Shaping a nanobody against a wheat O-methyltransferase domain

An aspartate on a loop, near a helix bearing a glutamate and two serines, marks the site considered here on an O-methyltransferase domain-containing protein from Triticum. The binder is a 115-residue nanobody. All structures and changes in binding come from computation, not from laboratory measurement.

Target sequence: MFTTDQDFLTAWQQLGAAAGGGQTTFKRTHGVSMGEDLGRNPRLLGVVDKAMVQISVMVTSRLLERFHRFDDVAVLVDVGGGTGSTLEMITSRYKHIRGINFDLPHVVTVHLDLICVEHIAGNMFDNVPTGDAIFLKTVLHMLDDNDCIKVLKNCNQALPDKGRLIAVEFVLPATPEVTRAAQNLYILDVMMLNNSEGGKERTVEEFLKLARESGFSGTFQSTYIFGNFWALEFTN

Starting nanobody: EVQLVESGGGLVQAGESLRLSCAASGSISDINSMGWYRQPPGKQREGVAAIDNRGKIAYAESVKGRFAISKANAKNTVYLQMNSLRPEDTAVYYCKVFYQGLFYWGQGTQVTVSS

Numbering runs sequentially along each chain, not by an antibody scheme. Initially, binder K96 forms a salt bridge with that aspartate, target D113, while binder F98 rests against target S85, E88 and M89. Each mutant is compared with the parent sequence, the best design so far, and every edit is in the binder.

1. The S33->G/F103->M mutant seems to hurt predicted binding. In the parent, binder S33 grazes target E88, and binder F103 grazes target S85 and D113. The mutant has no reliable modelled pose, and such faint contacts do not explain the loss.

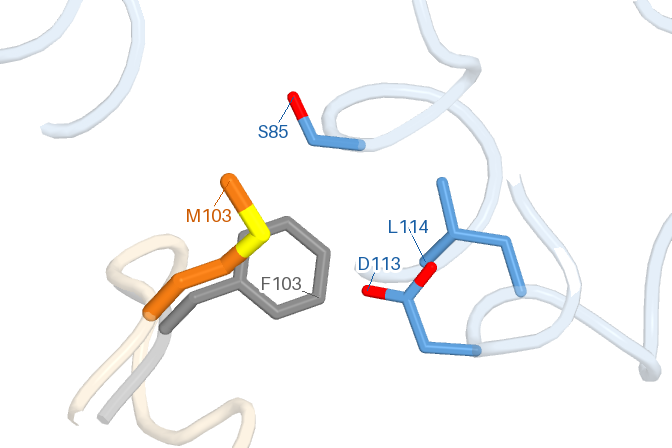
F103->M near target S85, D113 and L114, with the old side chain gray, the new one orange and target residues blue. Throughout, dashed lines are the polar contacts of just the one model drawn; the discussion ignores those that don't recur across predictions.

2. Against the parent sequence, N32->K loses on predicted affinity. Binder N32, in CDR1, hydrogen-bonds to target S92. The mutant cannot be placed with confidence, perhaps because lysine is too long to reproduce that bond.

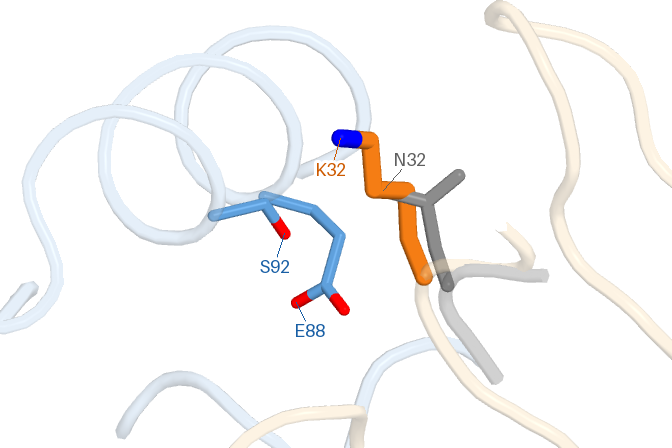
N32->K beside target E88 and S92.

3. K96->D/F98->N appears to compromise modelled binding, leaving no dependable pose. Aspartate would put negative charge beside target D113, where lysine supplies a salt bridge. Asparagine removes the ring lying against target S85, E88 and M89. Either edit could be responsible.

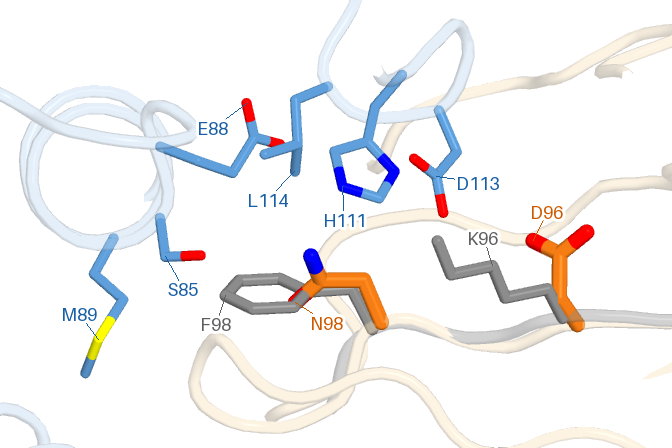
K96->D/F98->N overlaid on the parent's pose, with target S85, E88, M89 and D113.

4. What F103->L does to predicted binding is essentially nothing, and the parent sequence stays. Leucine gives up the light contacts with target S85 and D113, and the salt bridge from binder K96 to target D113 also disappears. The tie suggests that this bridge is dispensable in this setting.

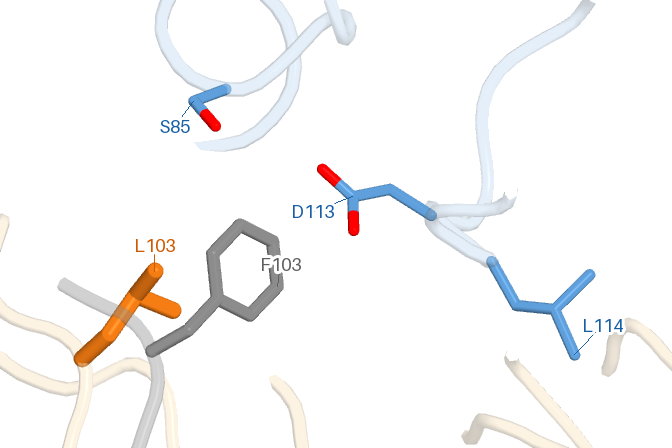
F103->L near target S85, D113 and L114.

5. The pair N53->H/F98->L weakens the computed interaction. Binder N53 only brushes target S92 and K95, whereas binder F98 sits against the helix carrying target M89. Branched leucine may fit that surface poorly, but with two edits and no trustworthy pose, the cause remains open.

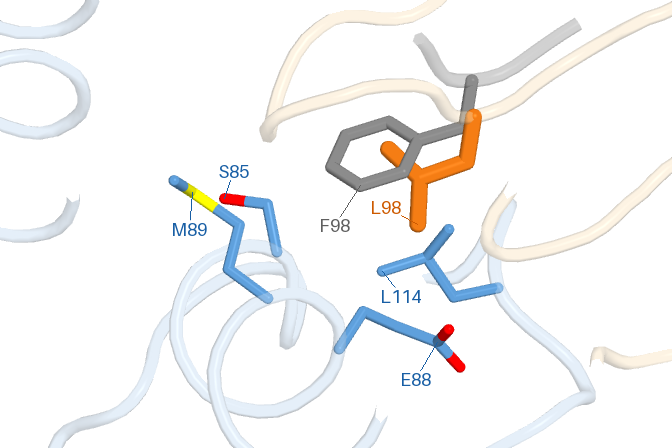
F98->L with target S85, E88, M89 and L114.

6. The binder bearing S33->I/G101->L is predicted to engage the target less tightly than the parent does. Binder S33 lightly touches target E88, as binder G101 does target V57 and M89. The mutant's placement is uncertain. Added bulk may crowd the interface, or losing glycine may restrict the shape of CDR3.

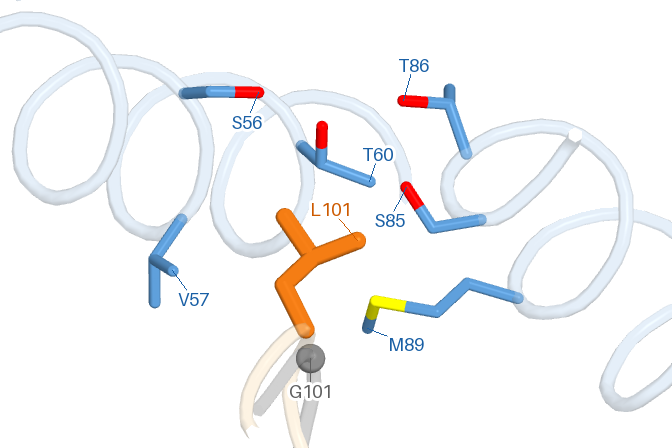
G101->L among target V57, T60, S85 and M89.

7. D52->N/N53->Y seems to hurt binding in the model. Binder D52 lies against target C116 and near the like charge of target E88, so neutralizing it might be expected to help. No convincing pose emerges, however, and the bulky tyrosine next door could mask any benefit.

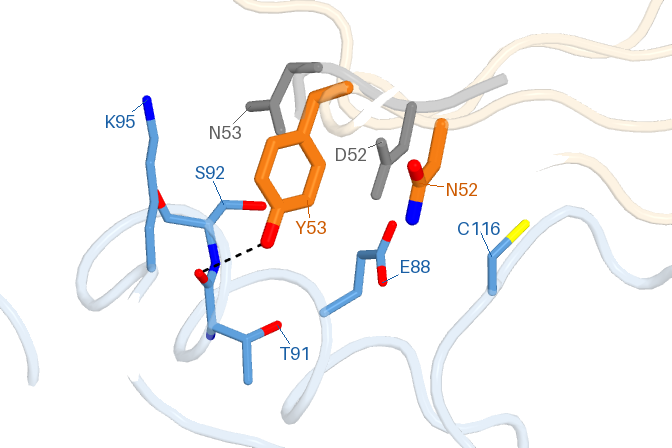
D52->N/N53->Y with target E88, S92, K95 and C116.

8. Against the parent sequence, Y59->W/K96->R wins on predicted affinity by a wide margin, and both edits are carried forward. Binder Y59 has no consistent target contact, while W59 just reaches target L114. At binder position 96, the salt bridge to target D113 gives way to a hydrogen bond with the backbone of target L114. Arginine's reach and multiple donor groups may suit this loop, although neither edit is tested alone.

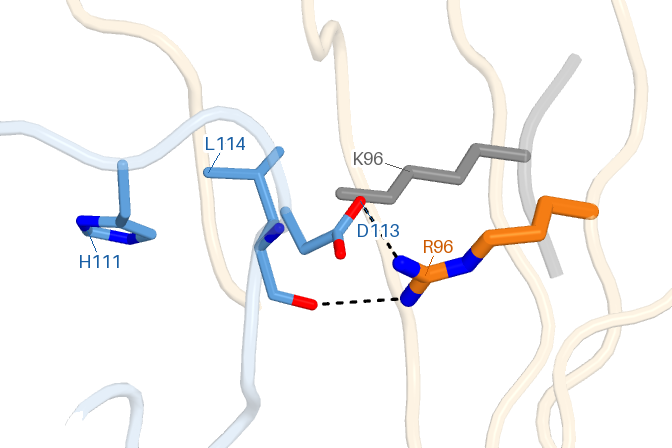
K96->R beside target H111, D113 and L114.

9. R54->W/F98->D appears to compromise predicted binding severely, with no reliable pose. In the parent, binder R54 lies along target K95 and hydrogen-bonds to the backbone of target I97 and C116, an arrangement tryptophan is unlikely to copy. Aspartate at binder position 98 would also replace nonpolar packing with a negative charge near target E88.

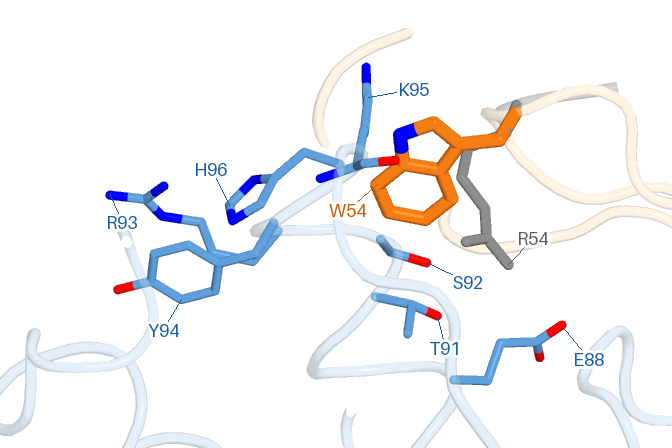
R54->W overlaid on the parent's pose, with target T91, S92 and K95.

10. The effect of K56->I/L102->I is to improve computed binding, and this mutant becomes the parent sequence. Binder I56 keeps lysine's contact with target C116, plausibly offering a better nonpolar partner. Binder residue 102 shifts from target V57 to M1, and binder D52 no longer sits close to the like charge of target E88. Any of these changes could contribute.

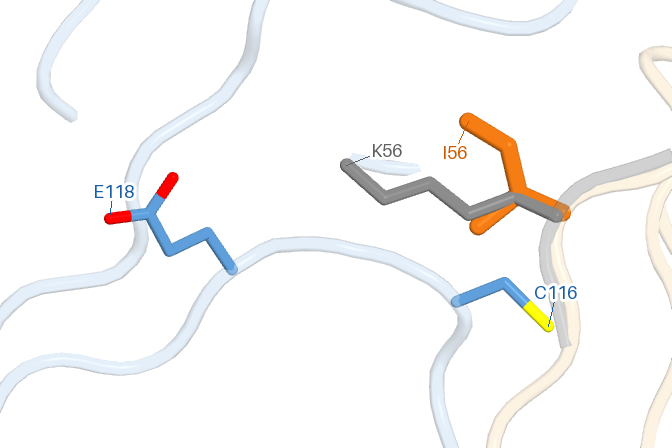
K56->I near target C116 and E118.

11. The pair N32->L/R54->T greatly weakens the predicted interaction, and the pose becomes uncertain. Leucine's side chain cannot hydrogen-bond to target S92, and threonine is probably too short to reach the backbone of target I97 and C116. Their separate costs are unknown.

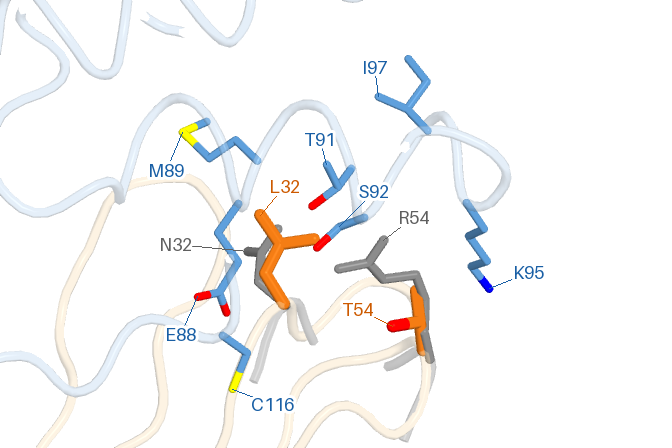
N32->L/R54->T overlaid on the parent's pose, with target S92, K95, I97 and C116.

12. The binder bearing F98->M is expected to engage the target more tightly than the parent does, and the edit is kept. Methionine retains packing against target S85 but gives up that against E88 and M89. Elsewhere, binder N32 settles against target S92, binder R54 meets target T91, and binder R96 gains a salt bridge with target D113. A flexible side chain may let the surrounding interface seat better than a rigid ring allows.

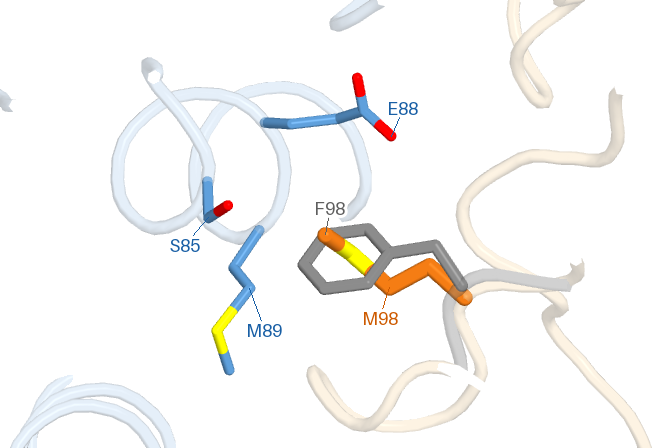
F98->M beside target S85, E88 and M89.

13. N32->K, made in the new parent sequence, seems to hurt predicted binding badly. Binder N32 now both hydrogen-bonds to and nestles against target S92, and lysine again yields no dependable pose. Two losses from this single edit suggest a need for a compact polar residue.

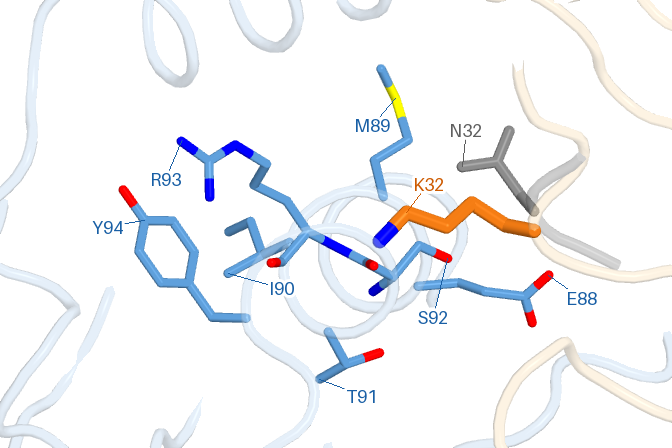
N32->K overlaid on the parent's pose, with target E88, M89 and S92.

14. Against the parent sequence, S33->D/Q100->F loses heavily on predicted affinity and cannot be placed reliably. Binder S33 now hydrogen-bonds to target E88, which aspartate would probably repel. Binder Q100 only skims target V57, S61 and M89, but a phenyl ring there may carry its own cost.

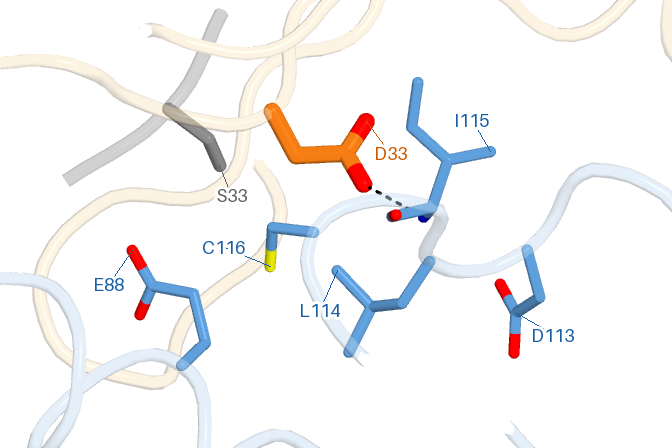
S33->D with target E88, D113, L114 and C116.

15. D52->W/M98->Y appears to compromise modelled binding sharply, leaving no credible pose. Binder D52 rests on target C116 and binder M98 on target S85. Large aromatic rings may overfill either space, and the parent sequence is retained.

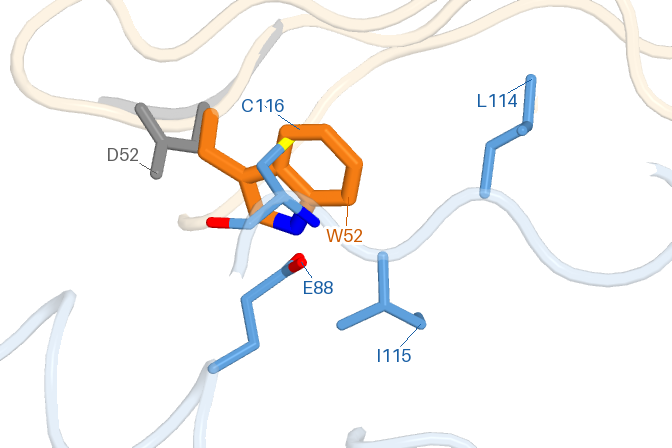
D52->W overlaid on the parent's pose, with target E88, L114, I115 and C116.

The best design overall is mutant 12, which carries K56->I/Y59->W/K96->R/F98->M/L102->I. It is predicted to bind far better than the starting nanobody, and its interface is modelled with confidence.

Final nanobody: EVQLVESGGGLVQAGESLRLSCAASGSISDINSMGWYRQPPGKQREGVAAIDNRGIIAWAESVKGRFAISKANAKNTVYLQMNSLRPEDTAVYYCRVMYQGIFYWGQGTQVTVSS

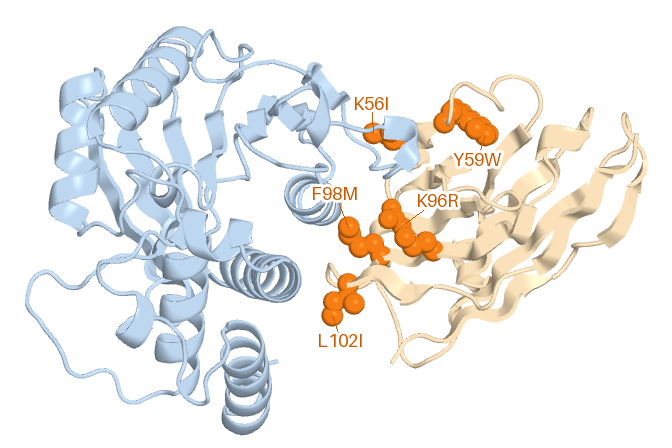
The final complex, with the target pale blue, the binder pale orange and side chains that differ from the start as orange spheres.

For this target, the predictions favor a binder that grips both the helix around target S92 and the loop around target D113. On the helix, they favor compact polar residues, with binder N32 and N53 hydrogen-bonding to target S92 and binder S33 to target E88, alongside a flexible methionine at binder position 98 against target S85. On the loops, they favor long arginines, with binder R54 reaching the backbone of target I97 and C116 and binder R96 pairing with target D113. Binder D52, I56 and A58 cover target C116, while framework Y37 and G47 hydrogen-bond to the backbone of target L114 and H111, respectively.

Support is most direct for binder N32 and M98, which single edits test; the other preferences rest on paired edits or modelled contacts. With that caution, the predictions favor avoiding lysine at binder position 32, replacement of R54, new acidic residues facing target E88 or D113, and large rings at binder positions 52, 53 and 98.